Nanobody substitutions at the surface of a HicB family antitoxin

The starting design is a 114-residue nanobody, modelled against the strands and an adjoining helix of a type II toxin-antitoxin system HicB family antitoxin from Chloroflexota. All structures and binding effects described here are computed, not measured.

Target sequence: MSDSITLKAETRLVDGVYWSGLSDLGLESSGDSLDMVHEELVHVVRSWIEFQDTAGTLGYSLSVIGFLDVRDETEIHLEFLEDLA

Starting nanobody: QVQLVETGGGLVQPGGSLRLSCTASGFPVIFRVMTWYRQAPGKQRELVAVIYGVRGRTNYTDSVRGRFTISRDNTKNMVYLQMNSLKPEDTAVYYCNVGLSDSWGQGTQVTVSS

This is the structural model for those sequences.
Amino acid sequence: MSDSITLKAETRLVDGVYWSGLSDLGLESSGDSLDMVHEELVHVVRSWIEFQDTAGTLGYSLSVIGFLDVRDETEIHLEFLEDLA
Amino acid sequence: QVQLVETGGGLVQPGGSLRLSCTASGFPVIFRVMTWYRQAPGKQRELVAVIYGVRGRTNYTDSVRGRFTISRDNTKNMVYLQMNSLKPEDTAVYYCNVGLSDSWGQGTQVTVSS
């Protein structure tokens, strides 16, 4: 049985600088290009997961934003939803 | 509750230095985009410096590049702005901000004058 969740990041271009983030989790980054901001956010999310896992709070933090039944084998995917309007 | 408190402003002569501090609470700064802005009387608030990413990448507006340094202390949850070679044109209220928030604190006044 495949068990996964997908976190959906928003990306914006503001005054020539890209911003990307997961507002529900308070995670974000910036960059000079789409590739850069996406790479930086991946690093932020990975570090956040490690921080939460070490503290034993990963399941709780994800449940607050609506991902219930997260288990140790649950895969976490990051998807970028581009919104350049 | 998210709070940002700016300190360290003051009166300094041209060529002098100041170090501003931003104390953040309610969120870890390492996971956010942290920015210093400034606003001089009669002008729009402008970006000065930004620090972001786990590795602490930085960028600056051209007028301060080489003179100002943004940094952070993730264990104390603080962001700093080291301002060297200050000019009268740097006179402003300086604000710390998180992400694209439009919620601003009181800021800290920096005055560069003979």
């Amino acid at each position: 049985m495949s068990d996964s969740i997908t976190l959906k990041a928003e990306t914006r271009l503001v005054d020539g600088v890209y911003w990307s983030g997961l507002s529900d989790l308070g995670l974000e980054s910036s960059g000079d290009s789409l590739d850069m901001v996406h790479e930086e956010l991946v690093h932020v999310v990975r570090s956040w997961i490690e921080f939460q896992d070490t503290a034993g709070t990963l399941g709780y933090s994800l449940s607050v934003i609506g991902f219930l039944d997260v288990r140790d084998e649950t895969e976490i995917h990051l998807e970028f939803l581009e919104d350049l309007a | 509750q998210v709070q940002l408190v700016e300190t360290g402003g003051g009166l300094v002569q041209p060529g002098g230095s100041l170090r501003l501090s931003c104390t953040a609470s309610g969120f870890p700064v390492i996971f956010r985009v942290m920015t210093w802005y400034r606003q001089a009387p009669g002008k729009q608030r402008e970006l000065v410096a930004v620090i972001y990413g786990v590795r602490g990448r930085t960028n600056y507006t051209d007028s301060v590049r080489g003179r100002f340094t943004i940094s952070r202390d993730n264990t104390k949850n603080m962001v700093y702005l080291q301002m060297n070679s200050l000019k009268p044109e740097d006179t402003a209220v300086y604000y710390c901000n998180v992400g694209l928030s439009d919620s601003w604190g009181q800021g800290t006044q920096v005055t560069v004058s003979s």

Numbering is sequential along each chain, with no antibody scheme. In CDR1, Phe31 lies among the target's Leu27, Val44, Ser47, Trp48 and Phe51 and hydrogen bonds backbone to backbone with its Glu28. The binder's Arg32 forms a salt bridge to that glutamate, while Val33 follows the same strand. In CDR2, Tyr52 meets target Ser30, Val54 rests on the helix, and Arg57 pairs with target Glu40. In CDR3, Leu100 touches target Arg12 and Trp19. Each candidate is built from and compared with the reference, the best design so far.

The first candidate, Gly99Arg in CDR3, is favored by the calculation and becomes the reference. Glycine offered a backbone hydrogen bond to target Glu28; arginine lies against target Val14 and Trp19, and the binder's Leu100 shifts to bond with Glu28 instead. The added surface plausibly outweighs the losses, which include Arg32's salt bridge.

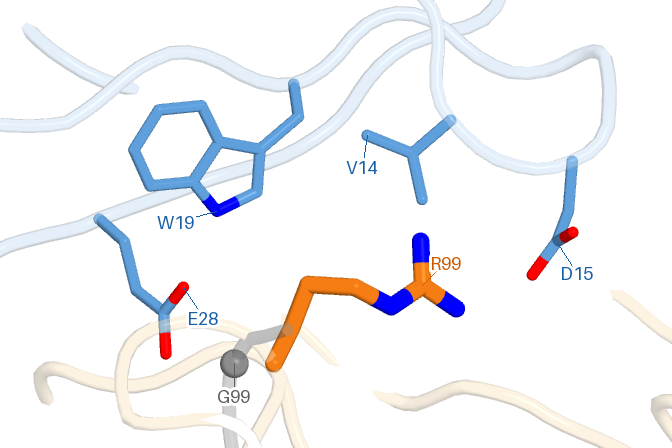
Gly99Arg near target Val14, Asp15, Trp19 and Glu28, with the old side chain gray, the new one orange and target residues blue. The close-ups each come from a single predicted structure, whose polar contacts are dashed; only those that persist from model to model count as bonds in the text.

Gly53His with Arg99Lys is strongly disfavored by the calculation, which cannot place the nanobody reliably. Gly53, in CDR2, only grazes target Ser29, Glu40 and Val44. Histidine may crowd that spot, or lysine may cover Trp19 less well than arginine's flat guanidinium group.

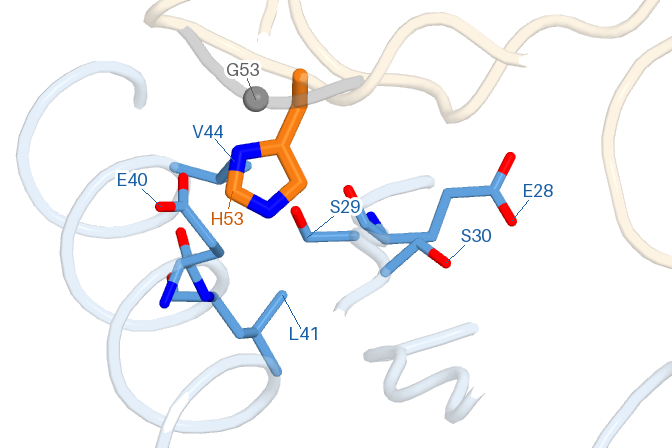
Gly53His overlaid on the earlier pose, near target Ser29, Glu40 and Val44.

Phe31Gln with Tyr52Gln is expected to be a much weaker binder, and no dependable pose emerges. Glutamine at 31 brings a polar amide to the target's largely hydrophobic patch, a likely cost, but the ring against target Ser30 disappears too.

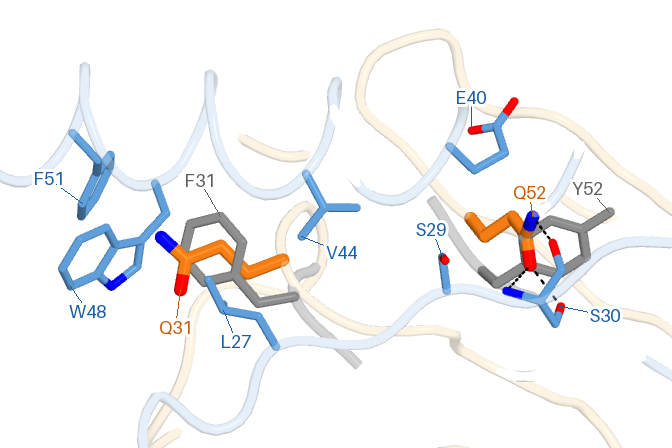
Phe31Gln and Tyr52Gln with target Leu27, Ser30, Val44, Trp48 and Phe51.

Tyr52Trp alone is disfavored by the calculation. Tryptophan keeps tyrosine's contact with target Ser30 and adds a hydrogen bond to its backbone, so the contacts do not explain the decline.

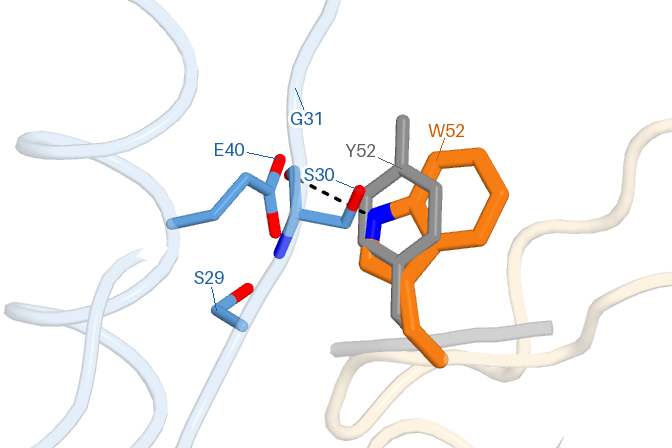
Tyr52Trp beside target Ser29, Ser30, Gly31 and Glu40.

Val98Pro, in CDR3, gives an expected weaker binder. Both residues merely brush target Glu28. The binder's Arg32 regains its salt bridge, but Leu100 loses its backbone hydrogen bond to Glu28, suggesting that proline's constrained backbone shifts the loop.

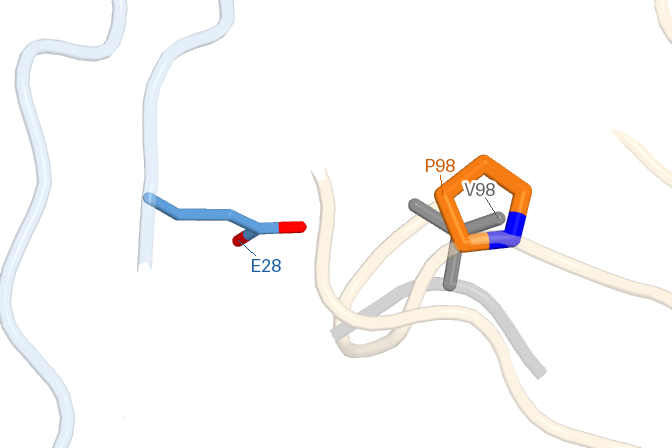
Val98Pro next to target Glu28.

The calculation heavily disfavors Gly53Ser with Arg57Tyr, leaving the binding mode uncertain. Tyrosine cannot replace arginine's salt bridge to target Glu40, and even serine might be too large at 53. Either could be responsible.

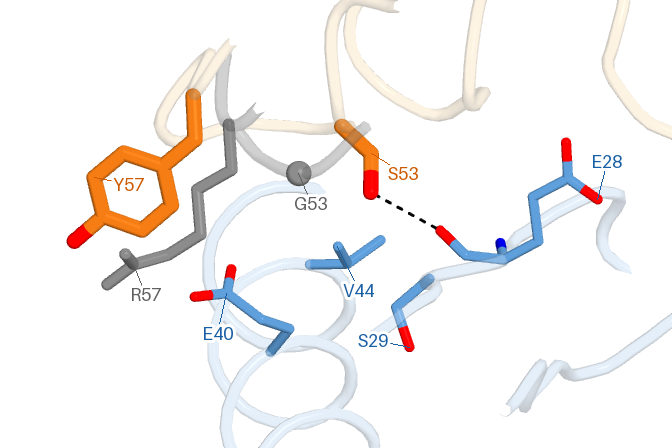
Gly53Ser and Arg57Tyr near target Ser29, Glu40 and Val44.

Gly53Gln with Arg57Asn is likewise expected to bind far more weakly and has no trustworthy pose. Again a side chain replaces glycine while a positive charge facing target Glu40 is removed, so the two effects remain entangled.

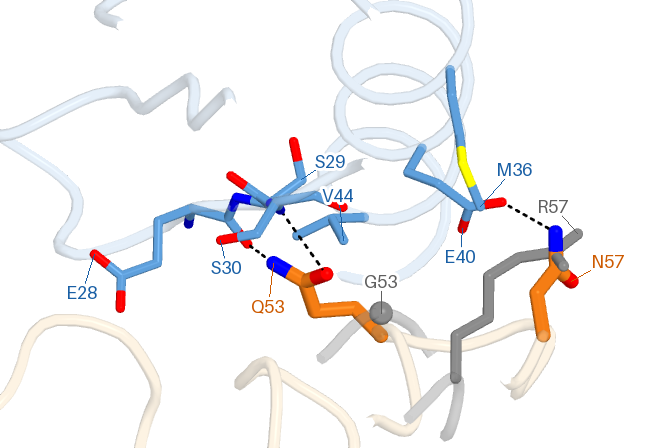
Gly53Gln and Arg57Asn near target Ser29, Met36, Glu40 and Val44.

Tyr52Asp with Leu100Gly is sharply disfavored, and the model settles on no clear arrangement. Aspartate brings negative charge near an acidic surface, while glycine removes the leucine side chain lying by target Trp19, Ser23, Gly26 and Glu28. Both may contribute.

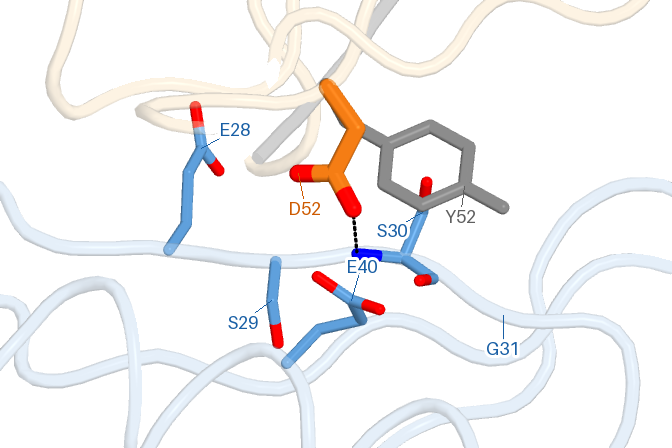
Tyr52Asp with target Glu28, Ser30 and Glu40.

Val54Leu is expected to be a far weaker binder, with its placement unresolved. Valine sits against His43, Val44 and Ser47 on the target helix. Leucine is also hydrophobic but reaches farther, which suggests a tight limit on size or shape.

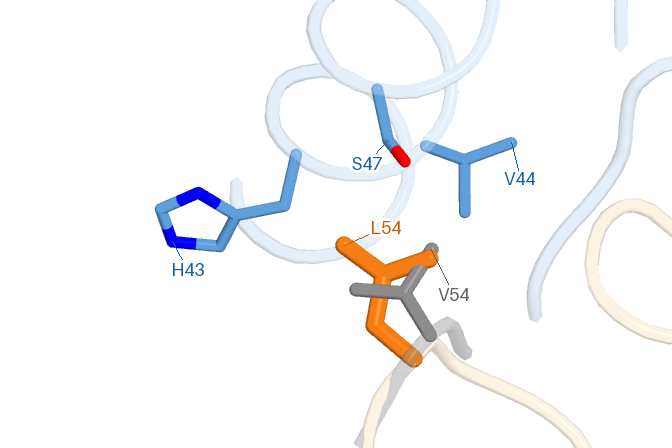
Val54Leu against target His43, Val44 and Ser47.

Asn59Glu, in CDR2, is strongly disfavored by the calculation and yields no convincing complex. Asparagine makes only glancing contact with target Asp32, and a longer, negative side chain there may be repelled.

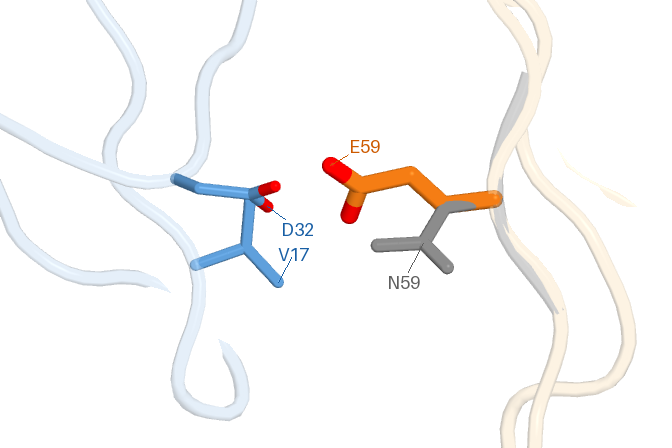
Asn59Glu superimposed on the earlier pose, near target Val17 and Asp32.

Asn59Gly is expected to be a stronger binder and is carried forward in the reference. Glycine has no persistent target contact, so no new interaction of its own explains the gain. Clearing space by target Asp32 or relaxing the binder's backbone would fit both results at this position.

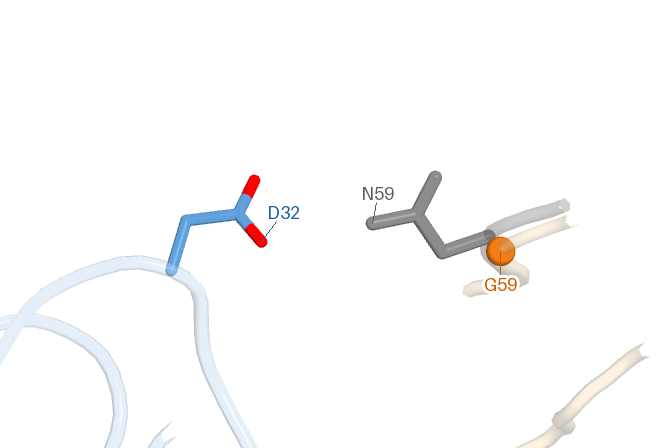
Asn59Gly near target Asp32.

Phe31Trp with Arg32Ser is favored by the calculation, and the reference takes on both. Tryptophan keeps phenylalanine's contacts, reaches target Phe51, which the previous reference no longer touched, and hydrogen bonds to target Ser47. Serine gives up arginine's bond to the target's Gly26 backbone but still touches Glu28. The binder's Arg55 also gains a salt bridge to target Glu40. Fuller coverage of the hydrophobic patch is a plausible benefit, though neither substitution is tested alone.

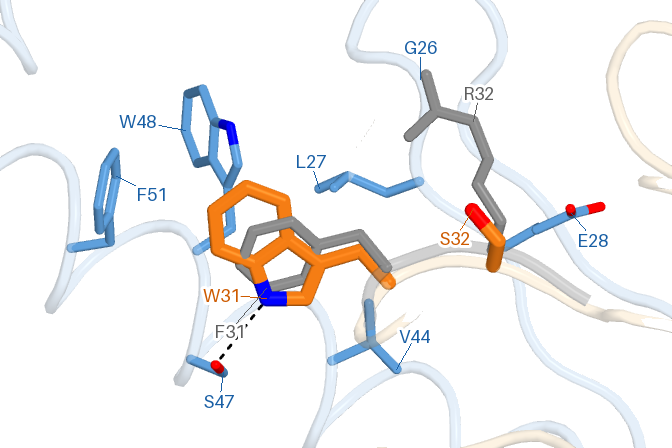
Phe31Trp and Arg32Ser with target Gly26, Glu28, Val44, Ser47, Trp48 and Phe51.

Val33Ile makes for a much weaker expected binder. Isoleucine retains the hydrogen bond to target Glu28 but loses valine's contact with Trp19. The binder's Ser32 and Tyr52 also lose contacts, as though the extra methyl group unseats its neighbors.

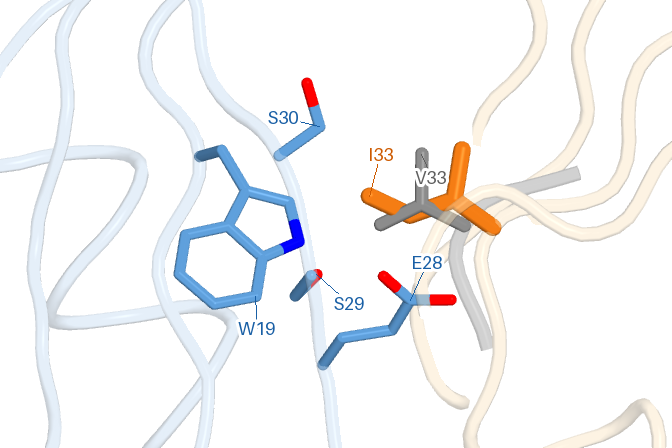
Val33Ile among target Trp19, Glu28, Ser29 and Ser30.

Tyr52Pro is disfavored by a wide margin. Tyrosine in this reference spans target Ser30, Gly31 and Glu40, whereas proline scarcely reaches Ser30. The binder's Trp31 also loses its contact with target Val44 and its bond to Ser47. Proline probably offers too little to the strand and may distort CDR2.

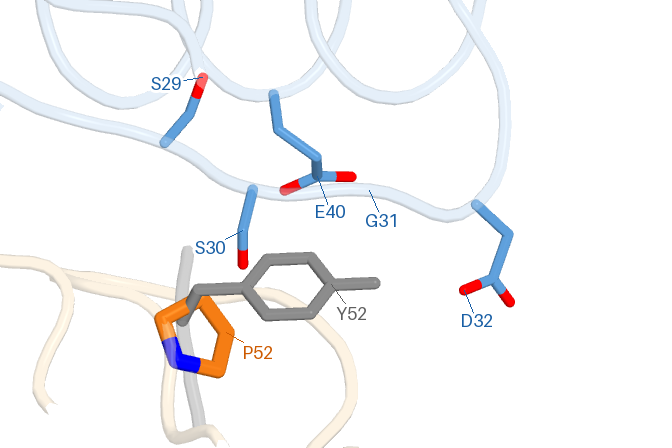
Tyr52Pro beside target Ser30, Gly31 and Glu40.

Trp31Lys with Arg99Ala is expected to bind much more weakly, and the nanobody cannot be positioned with confidence. Lysine brings charge to the hydrophobic patch, and alanine is probably too short to cover target Val14 and Trp19. Their shares of the loss are unknown.

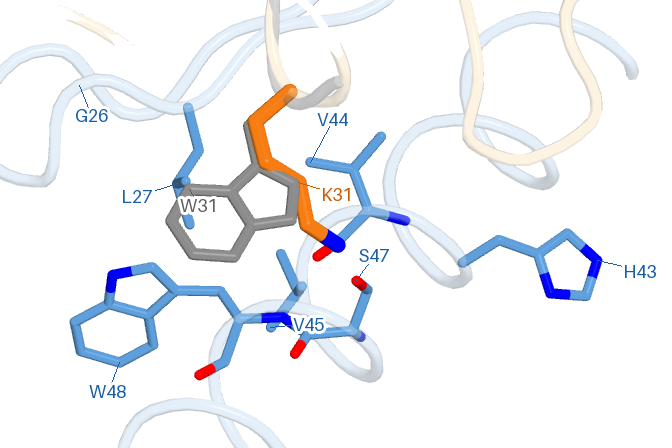
Trp31Lys laid onto the earlier pose, near target Leu27, Val44, Ser47 and Trp48.

Trp31Phe with Arg55Gly is heavily disfavored by the calculation, again without a reliable pose. Phenylalanine cannot make the side-chain bond to target Ser47, and glycine removes a salt bridge to Glu40. Earlier references accommodate Phe31, which casts suspicion on Arg55Gly, but they also have Arg32.

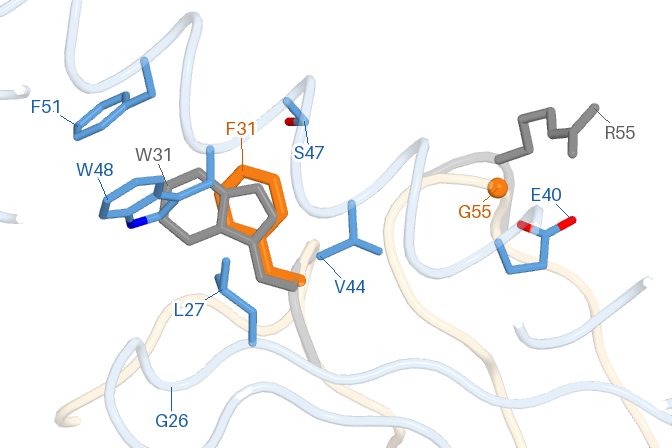
Trp31Phe and Arg55Gly overlaid on the earlier pose, with target Glu40, Ser47, Trp48 and Phe51.

Trp31Ile with Leu100Ile is expected to be a far weaker binder, and its orientation is unclear. Hydrophobicity alone appears insufficient: isoleucine lacks tryptophan's broad ring at 31, and at 100 it branches closer to a backbone that bonds with target Glu28. Either change could matter.

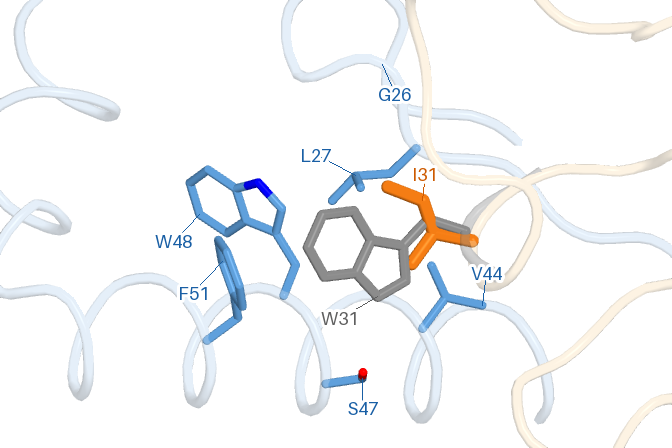
Trp31Ile placed on the earlier pose, near target Leu27, Val44, Trp48 and Phe51.

Tyr52Asn is about neutral in the calculation, so the reference keeps tyrosine. Asparagine hydrogen bonds to the backbone and side chain of target Ser30 and still touches Glu40. These bonds may offset losses elsewhere, including Trp31's bond to target Ser47. An aromatic ring thus seems dispensable at 52.

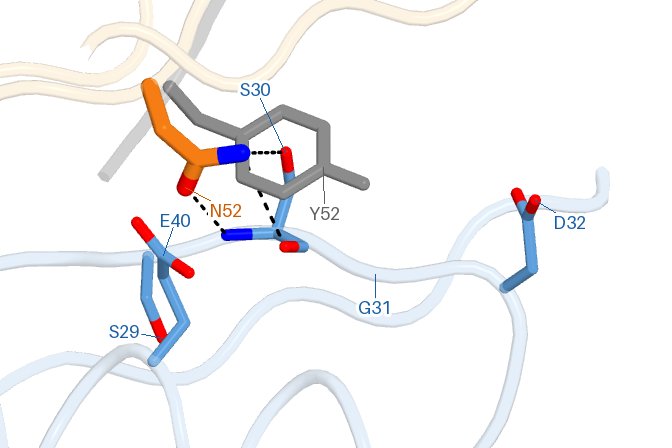
Tyr52Asn beside target Ser30, Gly31 and Glu40.

The best design overall carries Phe31Trp, Arg32Ser, Asn59Gly and Gly99Arg. It is expected to be a much stronger binder than the start, although confidence in its modelled interface is only moderate.

Final nanobody: QVQLVETGGGLVQPGGSLRLSCTASGFPVIWSVMTWYRQAPGKQRELVAVIYGVRGRTGYTDSVRGRFTISRDNTKNMVYLQMNSLKPEDTAVYYCNVRLSDSWGQGTQVTVSS

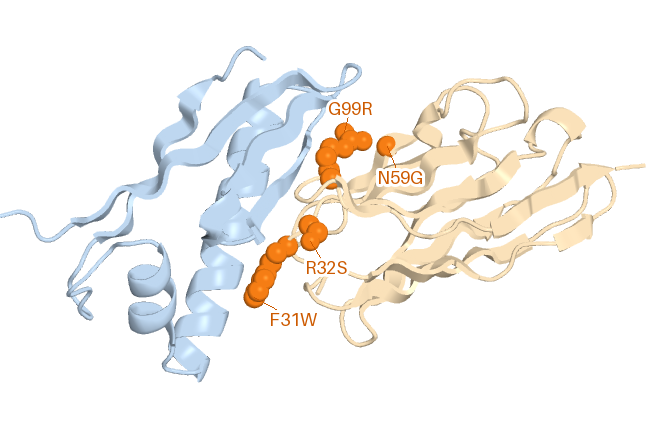
The final complex, with the target pale blue, the binder pale orange and side chains that differ from the start as orange spheres.

Against this target, the predictions favor a large aromatic residue at binder position 31, covering the target's Leu27, Val44, Trp48 and Phe51; the best version is tryptophan accompanied by Ser32. They favor compact valines at 33 and 54, and Arg99 with Leu100 over target Trp19, with backbone hydrogen bonds to target Glu28 preserved. Position 52 accepts tyrosine or asparagine against target Ser30, and 59 does best as glycine. Arginines at 55 and 57 facing target Glu40, and Gly53 nearby, appear worth keeping, though they are changed only in paired substitutions. The predictions argue against enlarging either valine, proline at 52 or 98, tryptophan at 52, and negative charge beside target Asp32.